The target is a lipocalin-like domain-containing protein from Larkinella.

Target sequence: MRLIVTLFILAISISACKKGGSDSDNVDPREQYYGIYDVDYSSKTIVGAIDLNEDSGKGILTFAKGDAANELKMTIEFTGFSSTTDVVKLDGTKFTVNRTRDQMRLGNKDYDAEFLSTGLFEGKLVTLTSVNTVNQNGTVVKWTRSYKGNRR

Starting binder: DEEVEALERLIRYLERLIRALAKMVRKSKGKHPDPHSARQQLIYLLWQLQQMKPEVERELERVREEEERQ

Computed backbone of the complex, before any changes:
């Protein structure tokens, strides 16, 4: 009886320890990324084949627990603009914003843009790139933003 | 012939206007996109002009093909 109970307890412990790729016991690997990151950003617009000047500024990225095990909630803040929150899908140290469409204002109209936003964690450093693309009759407007900075 | 020359001149004028407008946008230095800014309006105009040029180019090609058909 005691030997069988001992083996069962050991088997449970081994299974929990050797369950790679599943939920970890009491350890959430996303926790290493949570926090507030002070970032510098740059912004570039291309209209057709014409590169326009870069613009730059300061911002804040905040990462928090997402609903699913591979998700974070990312909040982006700029001085003078409302914050936005997105779900990102985490794959190792890389992440992708969980949407493929965004709005882009050109003139007095909002256009439905293709959207791709991907990032990387490197210790306390985060990098993030977001691209909005509108194509009308083969003429493209592409708006790229890049963010880089460290967790507080 | 006269129509061809007019279309060719129009293409050259569009090219000049596109370059001038791009220069103006570059000089206008904007912070993060502001949808009500003059810079955003100039970007929209630049985008519209760039769509016009290939339309004029296609019309020129159509007119040249008509002249070749005899």
């Amino acid at each position: 009886m005691r030997l069988i109970v001992t083996l069962f307890i050991l088997a449970i412990s081994i299974s929990a320890c050797k369950k790679g790729g599943s939920d970890s016991d009491n350890v959430d690997p996303r926790e290493q990324y949570y926090g507030i990151y002070d970032v510098d950003y740059s912004s570039k617009t291309i209209v057709g084949a014409i590169d326009l000047n870069e613009d730059s500024g300061k911002g804040i990225l905040t990462f928090a627990k997402g609903d699913a095990a591979n998700e974070l909630k990312m909040t982006i803040e700029f001085t003078g603009f409302s914050s936005t929150t997105d779900v990102v899908k985490l794959d190792g140290t890389k992440f992708t914003v969980n949407r493929t469409r965004d709005q882009m204002r050109l003139g007095n109209k909002d256009y439905d843009a293709e959207f791709l936003s991907t990032g990387l964690f490197e210790g306390k450093l985060v990098t993030l790139t977001s691209v909005n693309t509108v194509n009308q009759n083969g003429t493209v407007v592409k708006w790229t933003r890049s963010y880089k900075g460290n967790r507080r | 012939d006269e129509e061809v020359e007019a279309l060719e001149r129009l293409i050259r004028y569009l090219e000049r206007l596109i370059r001038a407008l791009a220069k103006m946008v570059r000089k206008s230095k904007g912070k993060h996109p502001d949808p009500h800014s003059a810079r955003q309006q100039l970007i929209y105009l630049l985008w519209q002009l760039q769509q016009m040029k290939p339309e004029v180019e296609r019309e020129l090609e159509r007119v040249r093909e008509e002249e070749e058909r005899q």

All structures and binding effects here are computed predictions, and none has been measured in a laboratory.

The first trial is p.Lys29Arg/p.Pro35Ala/p.Tyr44Phe, and per the model, binding moves neither up nor down. In the binder's loop, Arg29 reaches target Asn53 and Glu54, where lysine had no steady partner, while Ala35 gives up a faint touch on target Arg105. In the second helix, Phe44 rests on target Leu106 and Gly107 just as tyrosine did. With no net gain, the starting binder stays.

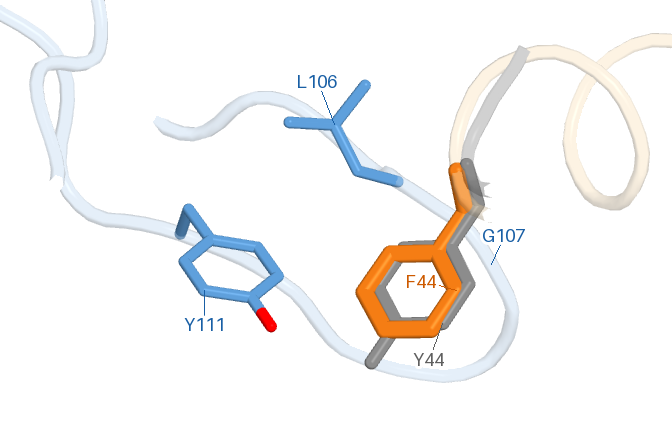
The p.Tyr44Phe mutation beside target Leu106, Gly107 and Tyr111, with the old side chain gray, the new one orange and target residues blue. The close-ups each come from a single predicted structure, whose polar contacts are dashed; the description keeps to bonds found in a majority of the models.

Here's the takeaway for p.Val25Asn: predicted binding deteriorates. Val25, in the binder's first helix, lies against target Leu52, and with asparagine there the model cannot place the binder confidently. A polar amide is probably a poor partner for leucine, and valine stays.

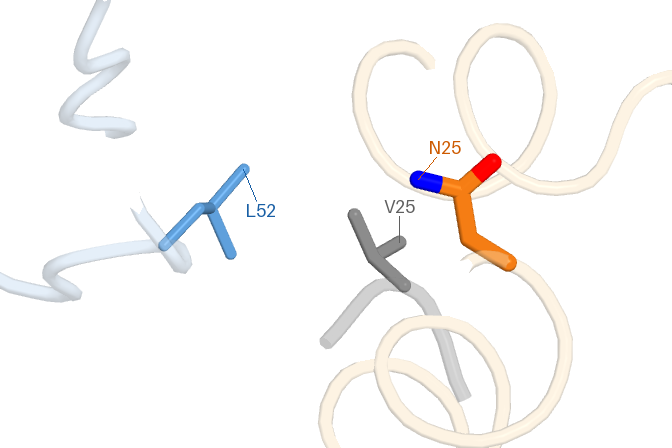
The p.Val25Asn variant laid onto the earlier design's pose, near target Leu52.

Next comes p.Gln40Asn on the binder, with predicted binding up against the best design so far. Gln40, in the second helix, only grazes target Arg105 and Gly107, whereas Asn40 hydrogen bonds to the backbone of both. Being one carbon shorter seems to put the amide at the right distance. The mutation is carried forward.

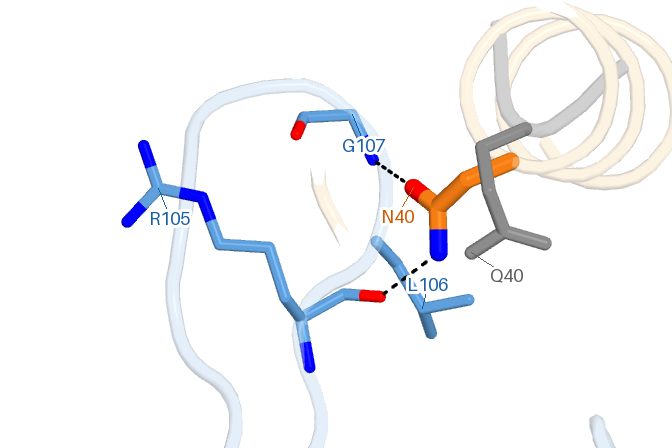
The p.Gln40Asn mutation with target Arg105, Leu106 and Gly107.

The model says p.Trp47Tyr weakens the interface. Trp47, also in the second helix, nestles among target Val47, Leu106, Tyr111, Val134, Gln136, Thr139 and Val141, and hydrogen bonds to the Thr139 backbone. The tyrosine variant has no reliable pose. In this design the smaller ring may fit that broad, largely hydrophobic patch less well, and the mutation is not kept.

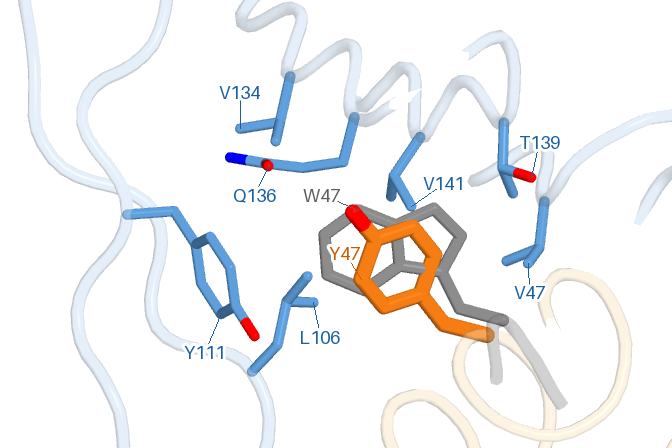
The p.Trp47Tyr mutation among target Val47, Leu106, Tyr111, Val134, Gln136, Thr139 and Val141.

With p.Arg26Asp, the modelled binder appears to hold the target just as tightly. Position 26, in the first helix, trades a hydrogen bond to the backbone of target Asp51 for bonds to the backbone and side chain of target Asn53. Even a reversed charge is tolerated, which suggests that hydrogen bonding matters more than charge here. Arginine stays for now.

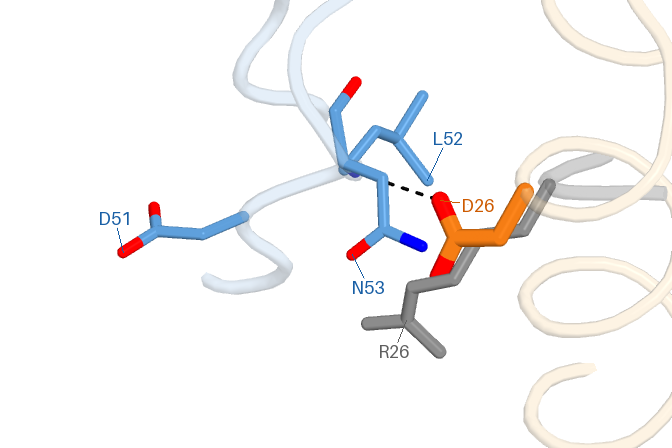
The p.Arg26Asp mutation with target Asp51, Leu52 and Asn53.

Per the model, binding after p.Arg26Asn/p.Trp47Tyr/p.Gln50Ser moves upward. Asn26 exchanges the bond to target Asp51 for hydrogen bonds with target Asn53. Tyr47 loses target Leu106 and Val134 but bonds to the backbones of both Gln136 and Thr139. One helical turn away, Ser50 gives up glutamine's bonds to the backbone of target Val47 and Gly48.

Tyrosine was unfavorable alone, so its neighbors evidently matter. Perhaps the small serine lets it settle differently, though no single mutation can take the credit. All three join Asn40 in the best design so far.

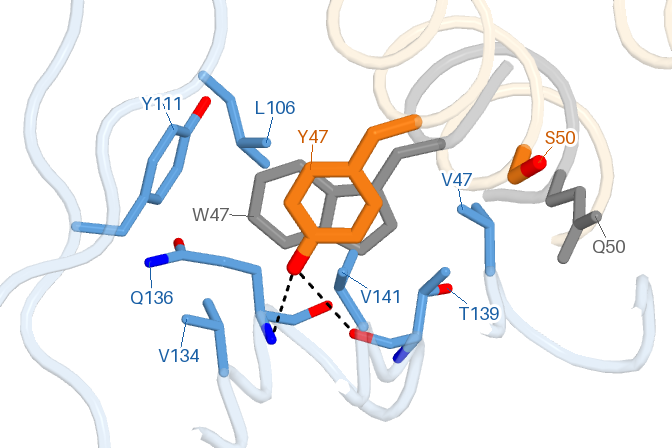
The p.Trp47Tyr and p.Gln50Ser mutations with target Val47, Leu106, Tyr111, Val134, Gln136, Thr139 and Val141.

The takeaway for p.Asn26Asp/p.Tyr44Phe/p.Tyr47Trp is that predicted binding deteriorates. Asp26 loses one hydrogen bond with target Asn53, and Phe44 keeps tyrosine's contacts. Trp47 recovers target Leu106 and Val134 but loses the bond to the Gln136 backbone. The lost hydrogen bonds may outweigh the added packing, but the causes cannot be separated. The set is dropped.

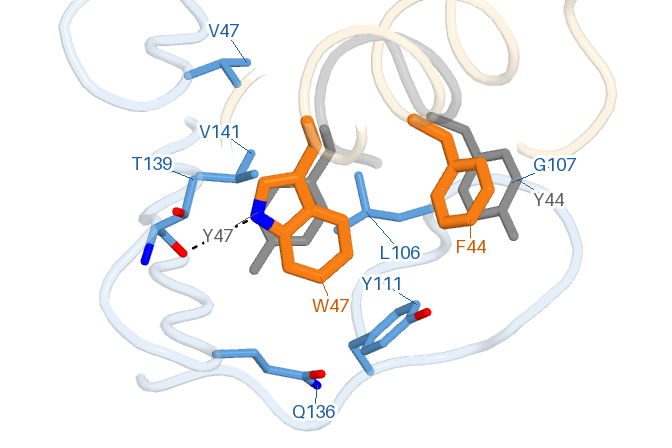
The p.Tyr47Trp and p.Tyr44Phe mutations with target Val47, Leu106, Gly107, Tyr111, Gln136, Thr139 and Val141.

Putting p.Gln41Glu on the binder sends predicted binding down. Gln41, in the second helix, skims target Gly107 and Asn108. Glu41 sits more firmly on Gly107, but the binder's Tyr47 loses its bond to the backbone of target Thr139. A charge beside this target loop may shift the helix slightly, and glutamine is retained.

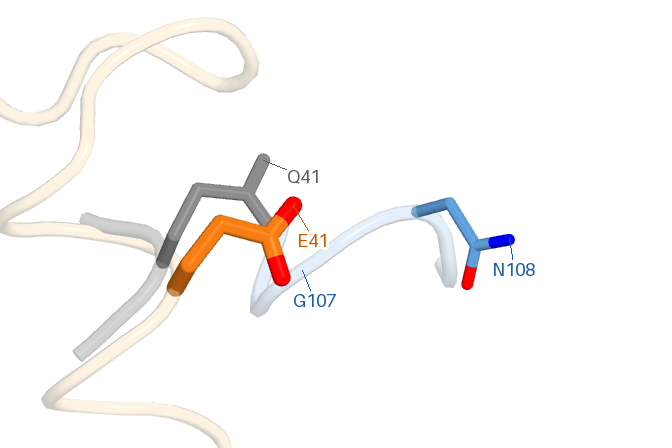
The p.Gln41Glu mutation beside target Gly107 and Asn108.

According to the model, p.Lys31Thr leaves the interface intact. The loop residue Lys31 only brushes target Asp55, and threonine brushes both Asp55 and Phe81. The positive charge seems to contribute little despite the nearby acid. The best design so far is unchanged.

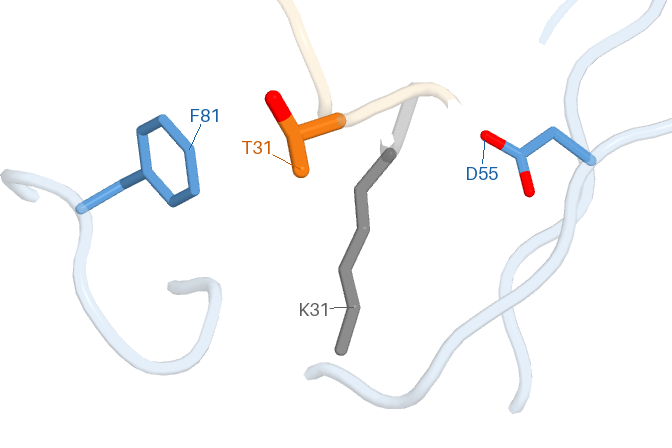
The p.Lys31Thr mutation near target Asp55 and Phe81.

With p.Pro33Ile, the binder is predicted to bind far more tightly. Pro33, in the loop, lies against target Phe78, Phe81 and Trp143, and isoleucine keeps Phe78 and Trp143. The new contacts come from its neighbors: Lys31 settles onto target Asp55, and His32 packs against and hydrogen bonds to target Thr45. Removing proline's backbone constraint plausibly lets the loop seat better, while isoleucine still offers the aromatic rings a hydrophobic partner. Ile33 is carried forward.

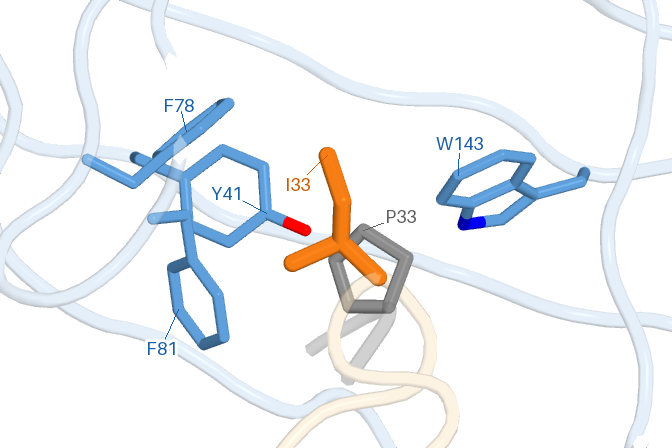
The p.Pro33Ile mutation with target Tyr41, Phe78, Phe81 and Trp143.

Per the model, binding after p.Leu10Arg moves sharply downward. Leu10, in the first helix, has no steady contact with the target, so contacts do not explain why the variant lacks a dependable pose. Arginine may disrupt the packing between the binder's own helices. Leucine stays.

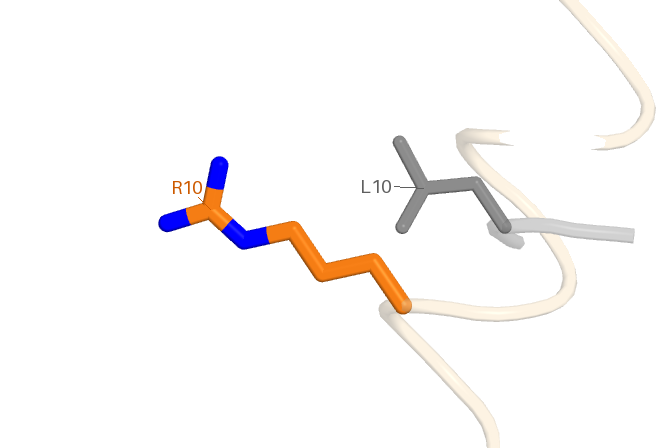
The p.Leu10Arg mutation, with no target residue close enough to draw.

Here's the takeaway for p.Gly30Ala/p.Ser37Glu/p.Gln48Glu: computed binding deteriorates greatly. In the binder's loop, Gly30 grazes target Asp55 and Ser37 has no steady partner, while Gln48 in the second helix hydrogen bonds to target Tyr111. The variant cannot be placed with confidence. Lost glycine flexibility, added negative charge or a disturbed hydrogen bond could each be responsible, and none of the three mutations is kept.

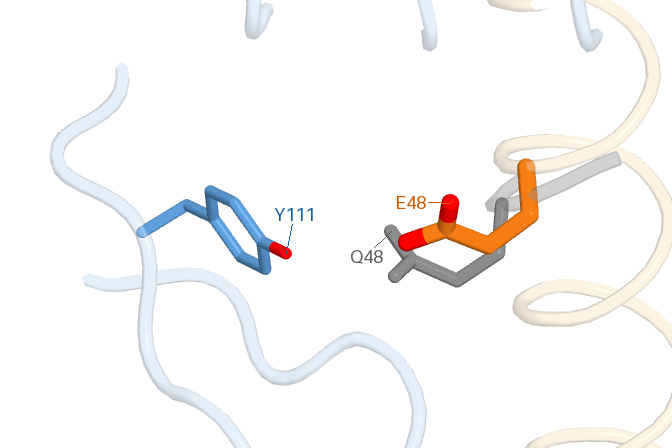
The p.Gln48Glu mutation beside target Tyr111.

With p.Leu46Arg on the binder, predicted binding is far down against the best design so far. Leu46, in the second helix, presses against target Val47 and Leu52, and the arginine variant finds no convincing pose. Burying a charge against these hydrophobic side chains is probably costly, so leucine remains.

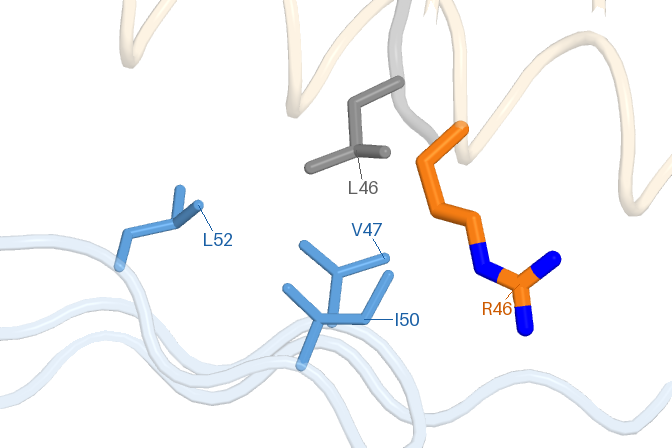
The p.Leu46Arg mutation with target Val47, Ile50 and Leu52.

The model says p.Glu55Asp leaves the interface about as strong as before. The binder's Glu55, further along the second helix, has no steady contact, while aspartate hydrogen bonds to target Asn137. A bond at the rim may be worth little because water competes for it. The mutation is not adopted.

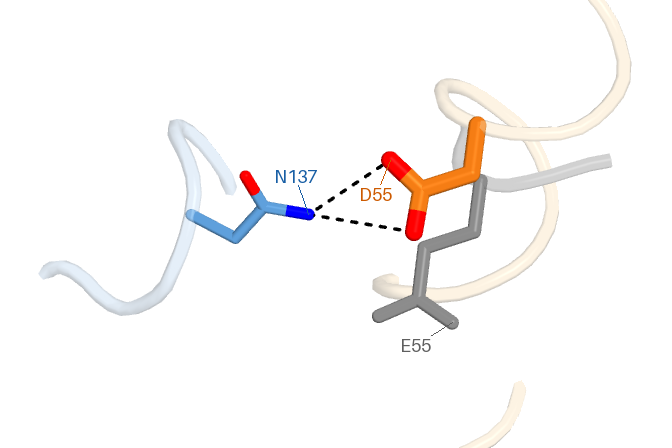
The p.Glu55Asp mutation beside target Asn137.

With p.His36Tyr, the binder appears to bind just as tightly in the model. Neither side chain at this loop position engages the target steadily, which likely explains the indifference. Histidine stays.

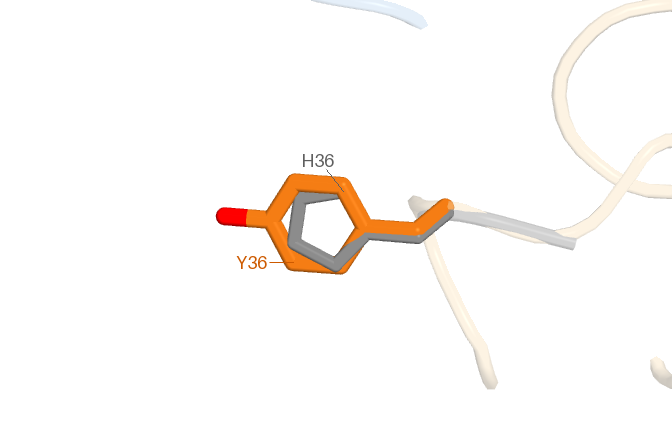
The p.His36Tyr mutation, with no target residue within drawing range.

Per the model, binding after p.Tyr44Gly moves neither up nor down. Glycine keeps only a trace of the ring's contact with target Leu106 and Gly107. Other binder residues lose some packing, but Gln41 gains target Gly107 and Tyr47 bonds to the backbone of target Val134, perhaps in compensation. The ring seems dispensable, though removing it gains nothing and it is retained.

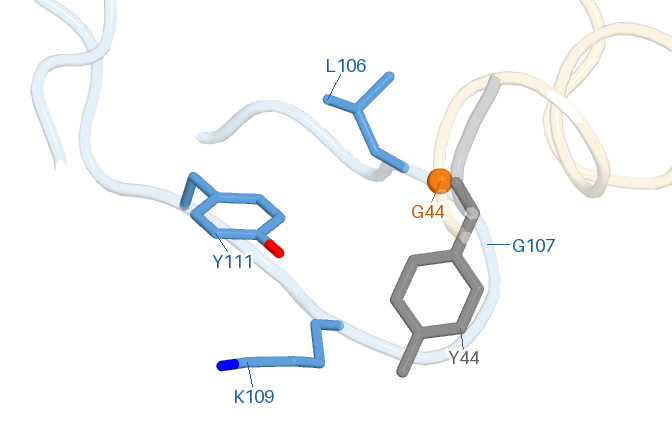
The p.Tyr44Gly mutation with target Leu106, Gly107, Lys109 and Tyr111.

The takeaway for p.Tyr44Asp is that predicted binding holds steady. Aspartate rests on target Leu106 and Gly107 as tyrosine does, so this spot apparently accepts a charge too. The best design so far stands.

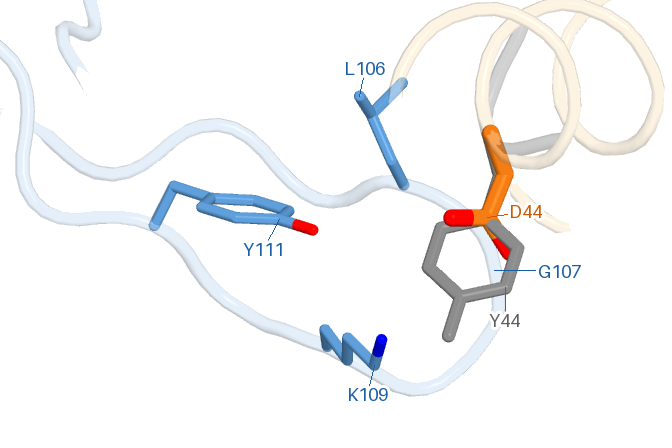
The p.Tyr44Asp mutation with target Leu106, Gly107, Lys109 and Tyr111.

Placing p.Tyr44Ile on the binder sends predicted binding far down. Where tyrosine lay against target Leu106 and Gly107, isoleucine leaves the model without a trustworthy pose. Since glycine and aspartate are tolerated, losing the ring is an unlikely cause. Isoleucine alone among the residues tried here branches at its first side-chain carbon, and that bulk near the helix may crowd the target loop. Tyr44 stays.

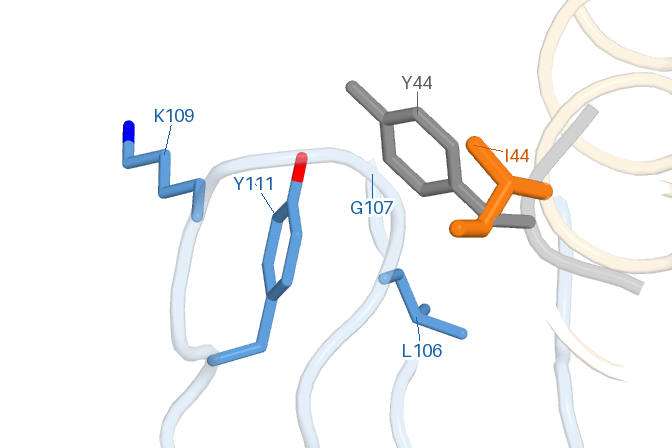
The p.Tyr44Ile mutation with target Leu106, Gly107, Lys109 and Tyr111.

The best design overall carries p.Arg26Asn/p.Pro33Ile/p.Gln40Asn/p.Trp47Tyr/p.Gln50Ser. It has a confidently modelled interface and is predicted to bind far better than the starting binder.

Final binder: DEEVEALERLIRYLERLIRALAKMVNKSKGKHIDPHSARNQLIYLLYQLSQMKPEVERELERVREEEERQ

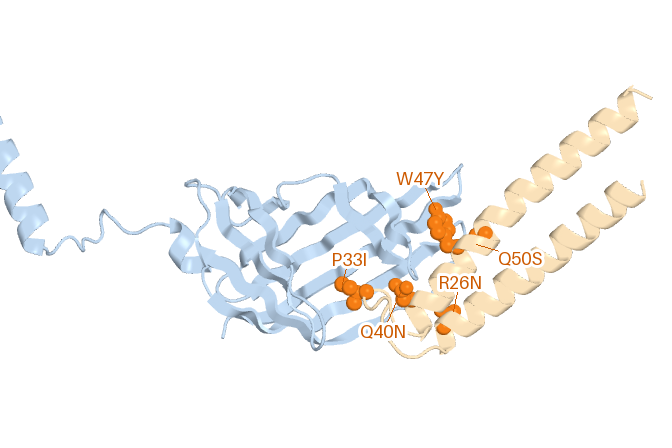
The whole final complex, with the target pale blue, the binder pale orange and side chains that differ from the start as orange spheres.

The predictions favor a binder that covers this target's hydrophobic patches and hydrogen bonds to the backbone around them. Binder Val25, Ile43 and Leu46 supply nonpolar cover for target Leu52, with Leu46 also on target Val47. Position 47 suits an aromatic ring among target Val47, Tyr111 and Val141, with tyrosine favored in the company of Asn26 and Ser50. A short amide at 40 reaches the backbone of target Arg105 and Gly107, and a polar residue at 26 engages target Asn53. In the loop, isoleucine is strongly preferred to proline at 33, against target Phe78 and Trp143, while His32 bonds to target Thr45 and Trp143. Binder Arg39, never varied, forms a salt bridge with target Asp55.

The predictions argue against asparagine at binder position 25, arginine at 10 or 46, glutamate at 41, isoleucine at 44, and the combination of Ala30, Glu37 and Glu48. The swaps tried at 31, 36 and 55 make little difference, a reminder that an extra contact does not always bring stronger predicted binding.